# Mutating a nanobody against an E. coli NleG effector

The target was an NleG family type III secretion effector from Escherichia coli.

Target sequence: TLCEPEDGVFMRNSMNSNVCMLYEKMALIQLVKTRAAHPLSRESIAVSMIVGRDNCAFDPDRGNFVLKN

Starting nanobody, numbered sequentially along the chain: QVQLQESGGGLEQPGGSLRLSCATSGVSITLSLIGWYRQAPGKQRELVATFLGENVTYYADFVEGRFTISRDNAKNTVYLQMNGLRPEDTAVYYCHAFRLPFGSRDAEDYWGQGTQVTVSS

Backbone model:
Amino acid sequence: TLCEPEDGVFMRNSMNSNVCMLYEKMALIQLVKTRAAHPLSRESIAVSMIVGRDNCAFDPDRGNFVLKN
Amino acid sequence: QVQLQESGGGLEQPGGSLRLSCATSGVSITLSLIGWYRQAPGKQRELVATFLGENVTYYADFVEGRFTISRDNAKNTVYLQMNGLRPEDTAVYYCHAFRLPFGSRDAEDYWGQGTQVTVSS
């Protein structure tokens, strides 16, 4: 889309990472259904890596979105 | 032995409501993409609404806030509340589960048999 997706969802970069990226939901559905490797970590994508927007926050010290907690 | 069984379809007037149910067995609805597709005569099957994991939902643009997906994990049931029905919502509605446990290569699509929703013109 033209800017940050309004109906976006976070996905962890890997099962072992608390760092998240924001994805357009349809793009993420396609990544999962096509069994694509994660664009950054190159690991398999699992549904458990998908997290809601309320579960991530921007960490200004790191410049990344991270899982809350 | 994944089973998905839809119910709740029927004939409605424009502006009316229906609630579809999908009883599931043999699949973890929190570890799957699970939701609803529809297929009108002569058209391709299209995504209506789906869960993306535990509490994340997606709705197609044509839903325009009229439908709500929900689930009852204790009953292994997924619902689609359809309000503000229009003639163009007429279709067979299918429950769909895509199972992809972490580390698995044996992902499969599972489909119910469908339930007809007809909205009079």

Every structure and binding outcome below was predicted by computation, and none was measured.

## 1. L100->A

L100->A in the binder's CDR3 was expected to raise affinity for the target. Leucine had only grazed target V32, R35, I45 and V47, and alanine kept those light contacts while also reaching target A46. Nearby, binder F102 gained packing against target E43, and binder G103 made a backbone hydrogen bond to target S44. Removing bulk probably let the loop settle closer. This variant became the parent sequence.

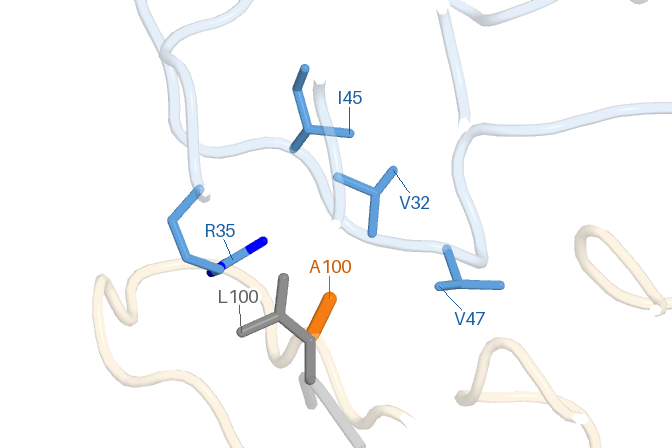
L100->A, with the old side chain in gray, the new one in orange and target V32, R35, I45 and V47 in blue. The close-ups each come from a single predicted structure, whose polar contacts are dashed; the discussion ignores those that don't recur across predictions.

## 2. L31->I + Y58->N

In the L31->I + Y58->N variant, predicted recognition of the target was far poorer than in the parent sequence, and the binder could not be placed reliably. Binder L31 in CDR1 had merely brushed target V47 and S48, whereas binder Y58 in CDR2 had lain against the target's helical K25, M26 and I29. Losing that broad ring was the likelier cause, although the mutations were not separated.

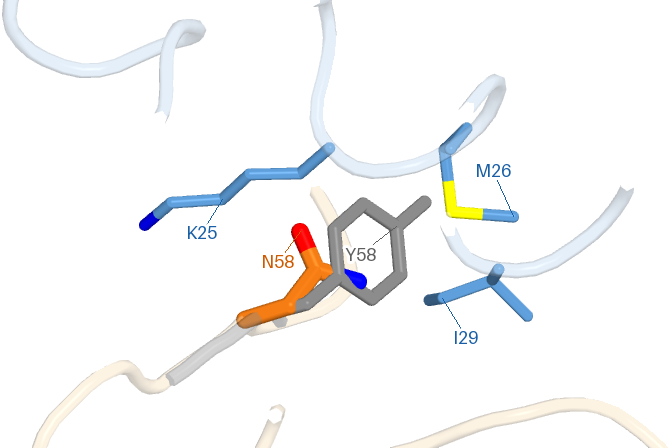
Y58->N beside target K25, M26 and I29.

## 3. F98->Q + F102->Y

When F98->Q + F102->Y was made in CDR3, the nanobody was predicted to bind worse. Binder F98 had covered target V32, K33 and R35, but glutamine retained only V32, adding a hydrogen bond to its backbone. Binder Y102 stayed against target M15, hydrogen-bonded to E43 and left A46. A new salt bridge from binder D109 to target R35 came with other losses, including binder L33's packing against target V47. The added polar contacts apparently did not repay the lost packing.

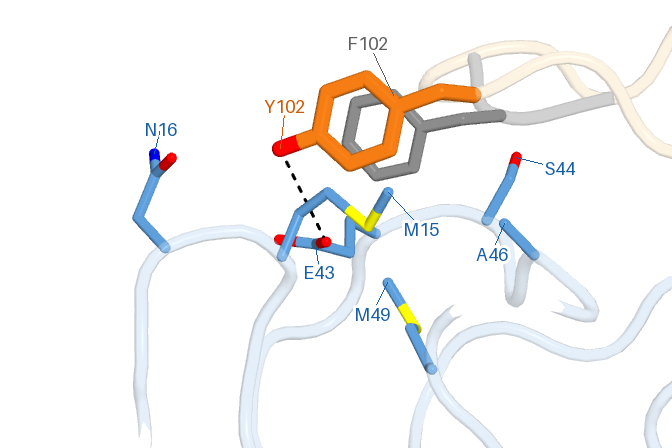
F102->Y among target M15, N16, E43, S44, A46 and M49.

## 4. L52->I + F98->Q

L52->I + F98->Q was predicted to weaken binding severely, leaving no dependable model of the complex. Binder L52 in CDR2 had nestled against target K25, I29 and I50. Isoleucine branches closer to the backbone and may have fitted there poorly, while glutamine again removed hydrophobic surface at binder position 98. Either or both could have been responsible.

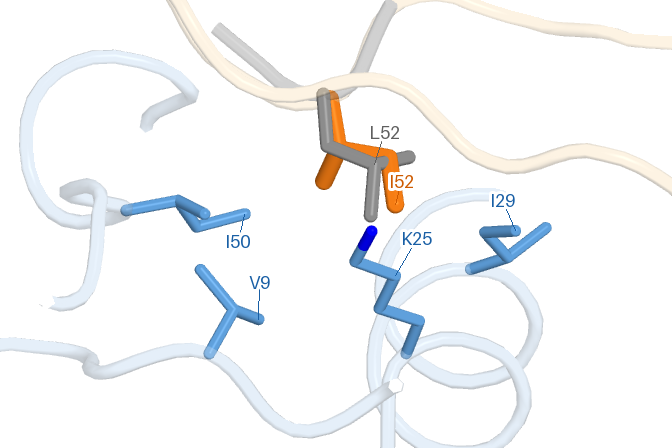
L52->I near target V9, K25, I29 and I50.

## 5. F98->L + F102->Y

The takeaway for F98->L + F102->Y was that predicted binding improved. Binder L98 kept target V32 and K33 covered, though not R35, and binder Y102 rested against target M15, A46 and M49. Backbone hydrogen bonds from binder G103 and S104 gave way to ones linking binder A100 to target V47 and binder A107 to target R35.

This variant differed from variant 3 only at position 98, so leucine was favored over glutamine there, plausibly because a valine and the hydrocarbon stem of a lysine suit a nonpolar partner. Both mutations entered the parent sequence.

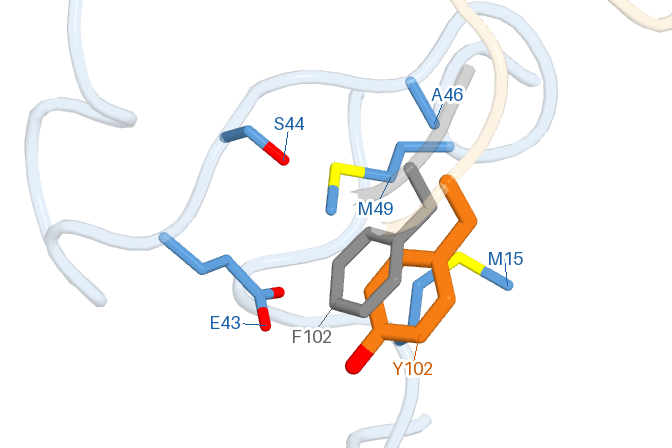
F102->Y with target M15, E43, S44, A46 and M49.

## 6. L33->V

With L33->V installed, the nanobody was modelled as a far inferior binder, with no trustworthy placement on the target. Binder L33 in CDR1 had spanned target I29, V32 and V47. Valine is also hydrophobic but is shorter and branches earlier, which suggested that this patch required reach as well as nonpolar character.

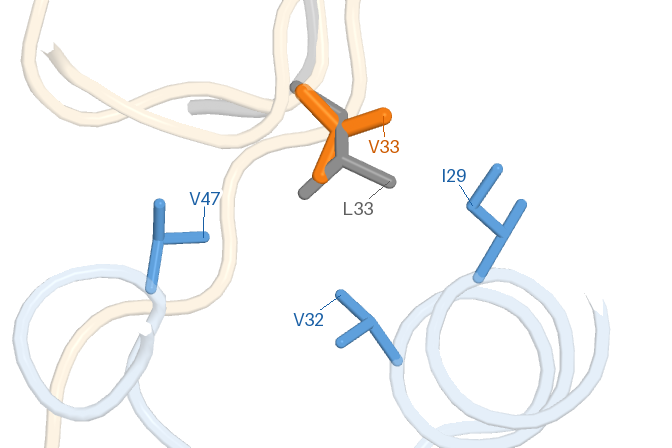
L33->V facing target I29, V32 and V47.

## 7. L33->M + A107->K

L33->M + A107->K was expected to leave affinity essentially intact. Binder M33 held target I29 and V32 while releasing V47, consistent with a long side chain being tolerated where valine was not. In CDR3, binder K107 lost alanine's packing and backbone hydrogen bond with target R35, while binder V56 gained contact with target V51. The parent sequence was retained.

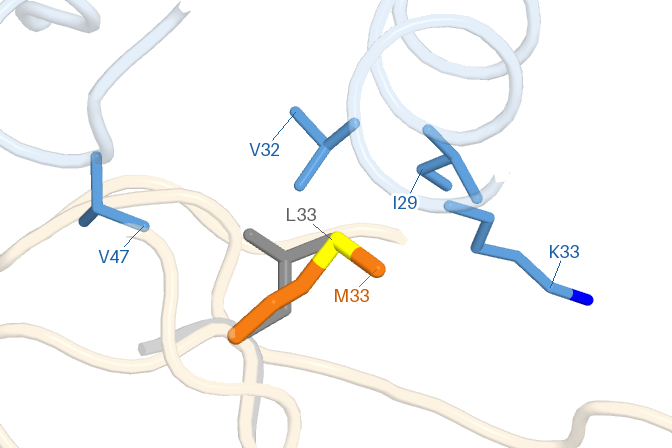
L33->M alongside target I29, V32, K33 and V47.

## 8. G53->Q

In the G53->Q variant, computed recognition was far poorer than in the parent sequence, and no credible binding arrangement emerged. Binder G53 in CDR2 had sat just within reach of target V47. Glutamine may have found no room, or the loop may have needed a backbone shape that glycine adopts most easily.

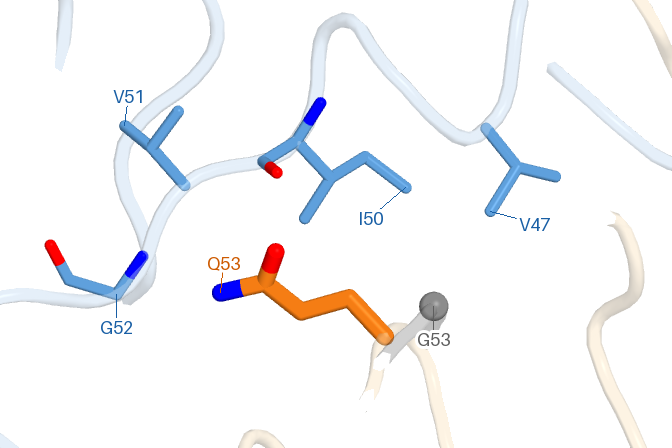
G53->Q near target V47, I50, V51 and G52.

## 9. L31->F + L52->F

When L31->F + L52->F was made, the nanobody was expected to bind worse. Both rings found additional partners: binder F31 met target S48, and binder F52 added target V9 to leucine's contacts. However, binder L33 lost target I29 and V47, and the backbone bond between binder A100 and target V47 disappeared. Despite gains elsewhere, the extra bulk seemed to shift the binder off more valuable contacts.

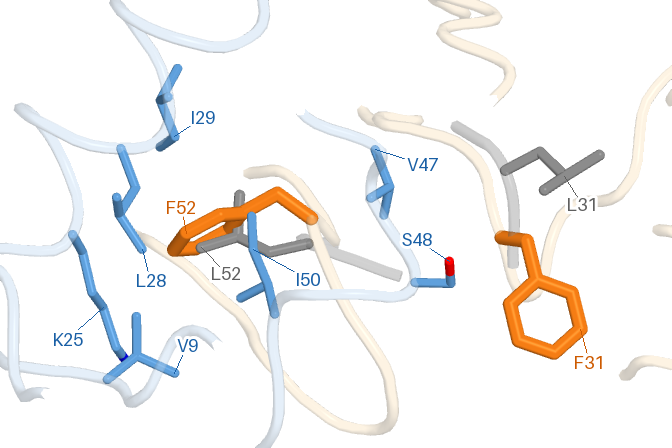
L31->F + L52->F with target V9, K25, L28, I29, V47, S48 and I50.

## 10. L31->D + L33->M

L31->D + L33->M was predicted to strengthen binding, and both mutations joined the parent sequence. Binder D31 only skimmed target V47, as leucine had, and binder M33 again kept target I29 and V32 without V47. These contacts did not explain the gain. Aspartate may have suited a position at the interface rim, but it was never tested alone.

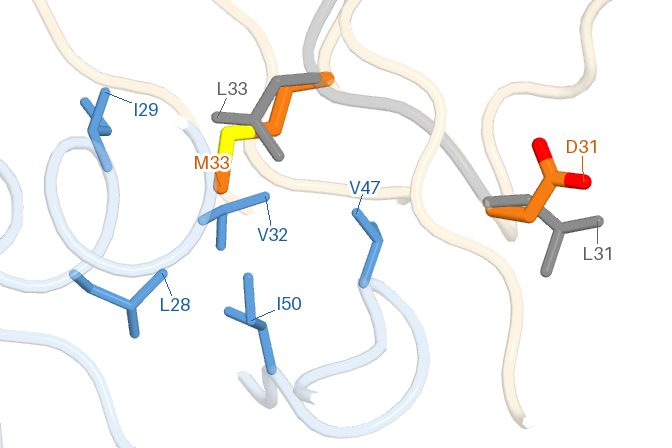
L31->D + L33->M beside target L28, I29, V32, V47 and I50.

## 11. R99->Q + E108->N

For R99->Q + E108->N, the takeaway was that predicted binding held roughly steady. Neither arginine nor glutamine at binder position 99 had a lasting target partner, and binder position 108 stayed at the fringe of target R35. These CDR3 charges apparently contributed little in this background, and the mutations were not kept.

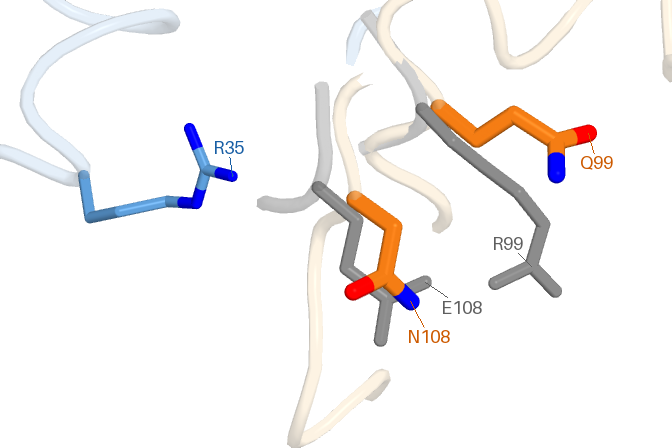
R99->Q + E108->N with target R35.

## 12. S104->P

With S104->P installed, the nanobody was predicted to be a superior binder. Serine had lightly touched target S44 and proline made no persistent contact, so the benefit was probably indirect: proline restricts the backbone and may have reshaped CDR3.

Binder Y102 left target M15, A46 and M49. In the model of this sequence it lay against target V32, R35, S44 and I45, hydrogen-bonding to the backbones of target A36 and I45. Binder M33 also gained target K33, and binder L47 and T50 closed onto target I29. The proline was carried forward.

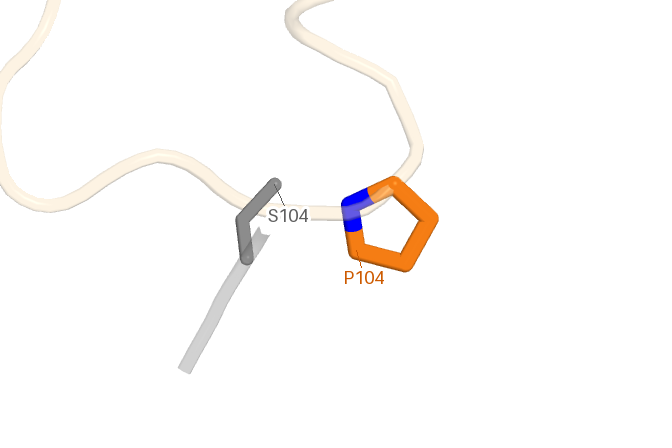
S104->P, with the old binder laid onto the new pose and no target residue close enough to draw.

## 13. T30->S + E108->N

T30->S + E108->N was expected to lower affinity sharply. Binder position 30 remained in slight contact with target V47, but N108 lacked the backbone hydrogen bond that binder E108 now made to target R35. Binder M33, T50 and L52 also lost packing against target K33, I29 and I50, respectively. E108->N had been tolerated in variant 11, so its cost may have depended on the surrounding loop, or the threonine mattered more than its contacts implied.

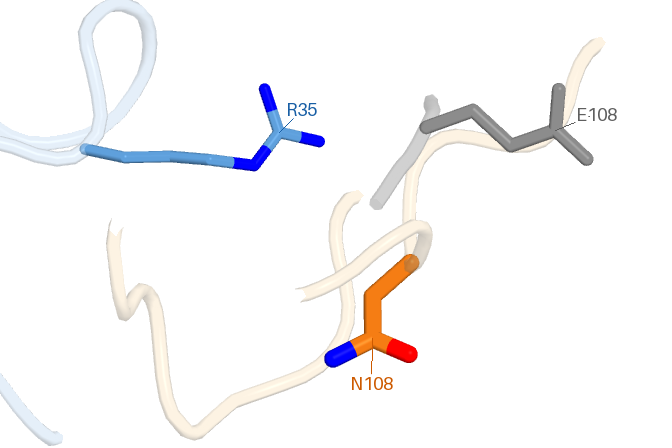
E108->N near target R35, with the old binder laid onto the new pose.

## 14. S32->Y + A107->K

In the S32->Y + A107->K variant, predicted recognition about equalled that of the parent sequence. Despite its size, binder Y32 only grazed target V47, like serine. Binder K107 gained a backbone hydrogen bond to target R35 as binder D106 lost one, perhaps an even trade, and some packing against target I29 and K33 slipped. Neither mutation was kept.

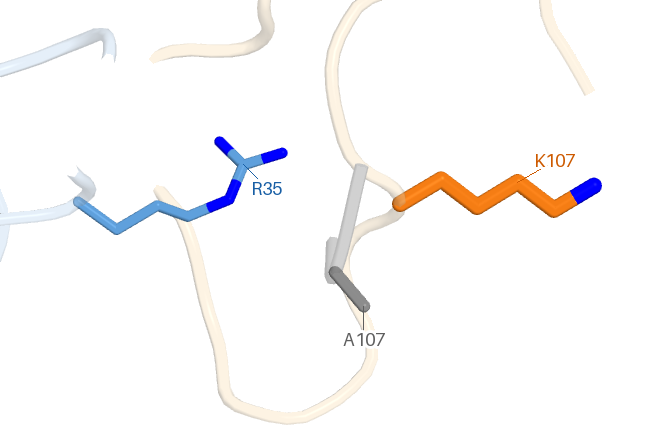
A107->K beside target R35.

## 15. Y58->A

When Y58->A was made, the nanobody was predicted to bind far worse. Tyrosine had covered target K25, M26 and I29, whereas alanine reached only K25. Binder L47 picked up target M26, but binder A100 lost both its packing against target A46 and its backbone bond to target V47. This single mutation supported the suspicion from variant 2 that the ring helped anchor the whole interface.

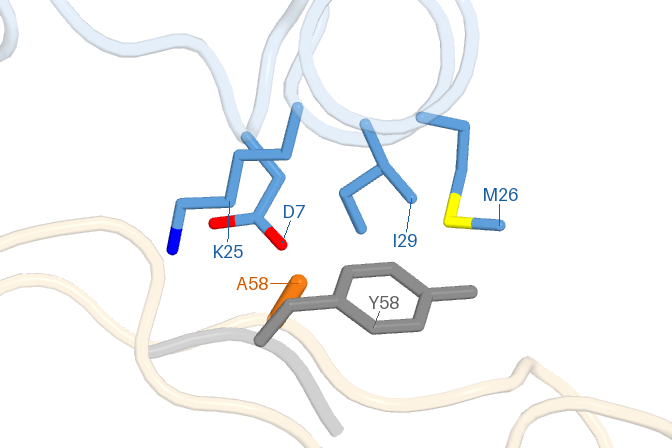
Y58->A with target D7, K25, M26 and I29.

## 16. L98->M + A107->P

L98->M + A107->P was predicted to leave binding about unchanged. Binder M98 matched leucine's contacts with target V32, K33 and R35, fitting a preference for nonpolar side chains there. Binder P107 gained a backbone hydrogen bond to target R35, while binder D109 lost its salt bridge to that arginine. The parent sequence stayed as it was.

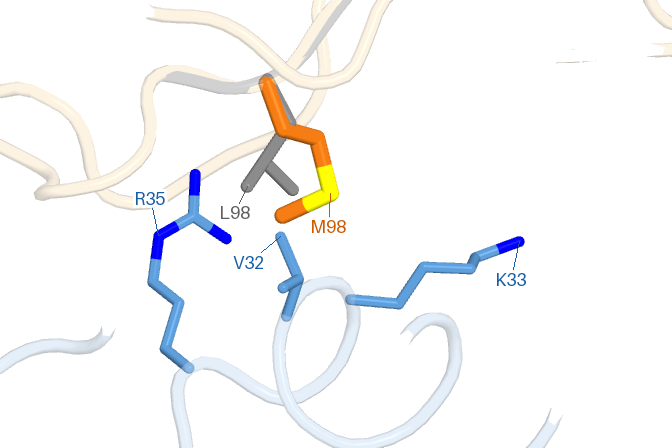
L98->M against target V32, K33 and R35.

## 17. G53->A

The takeaway for G53->A was that predicted binding deteriorated greatly. The new methyl group pressed against target I50, which glycine had only brushed, but binder M33 lost target K33, and binder L47 and T50 lost target I29. Together with variant 8, this suggested that even a small side chain here disturbed how the binder sat.

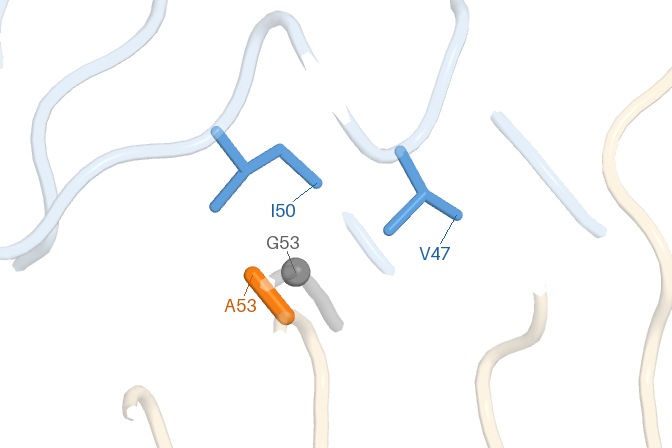
G53->A next to target V47 and I50.

## The final design and what this target wants

The best design was variant 12, which carried L31->D + L33->M + F98->L + L100->A + F102->Y + S104->P. It was predicted to bind far better than the starting nanobody, with a confidently modelled interface.

Final sequence: QVQLQESGGGLEQPGGSLRLSCATSGVSITDSMIGWYRQAPGKQRELVATFLGENVTYYADFVEGRFTISRDNAKNTVYLQMNGLRPEDTAVYYCHALRAPYGPRDAEDYWGQGTQVTVSS

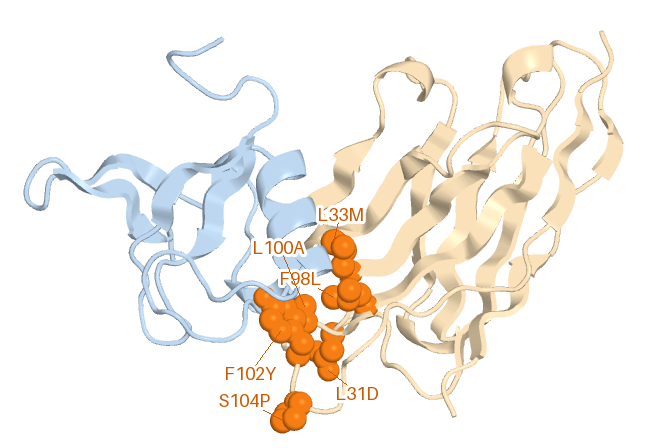
The final complex, with the target in pale blue, the binder in pale orange and side chains that differ from the start as orange spheres.

The predictions favored well-fitted hydrophobic cover over the target's helical K25, M26, I29, V32 and K33. On the binder, that meant tyrosine at 58, leucine at 52, and leucine or methionine at 33 and 98. Polar contacts bordered this core: binder Y37 hydrogen-bonded to target K33, binder T57 made a backbone bond to target K25, and binder D109 formed salt bridges with target K33 and R35.

In CDR3, the predictions favored a small alanine at 100, whose backbone paired with target V47, and proline at 104. In that loop, binder Y102 lay against the target's loops, and binder D106 and E108 made backbone bonds to target R35.

The predictions argued most clearly against adding a side chain at binder position 53, shortening 33 or removing the ring at 58. Glutamine at 98, phenylalanines at 31 and 52, and T30->S + E108->N were also disfavored, though only as paired mutations. A new contact was a poor bargain when it came at the expense of the central packing.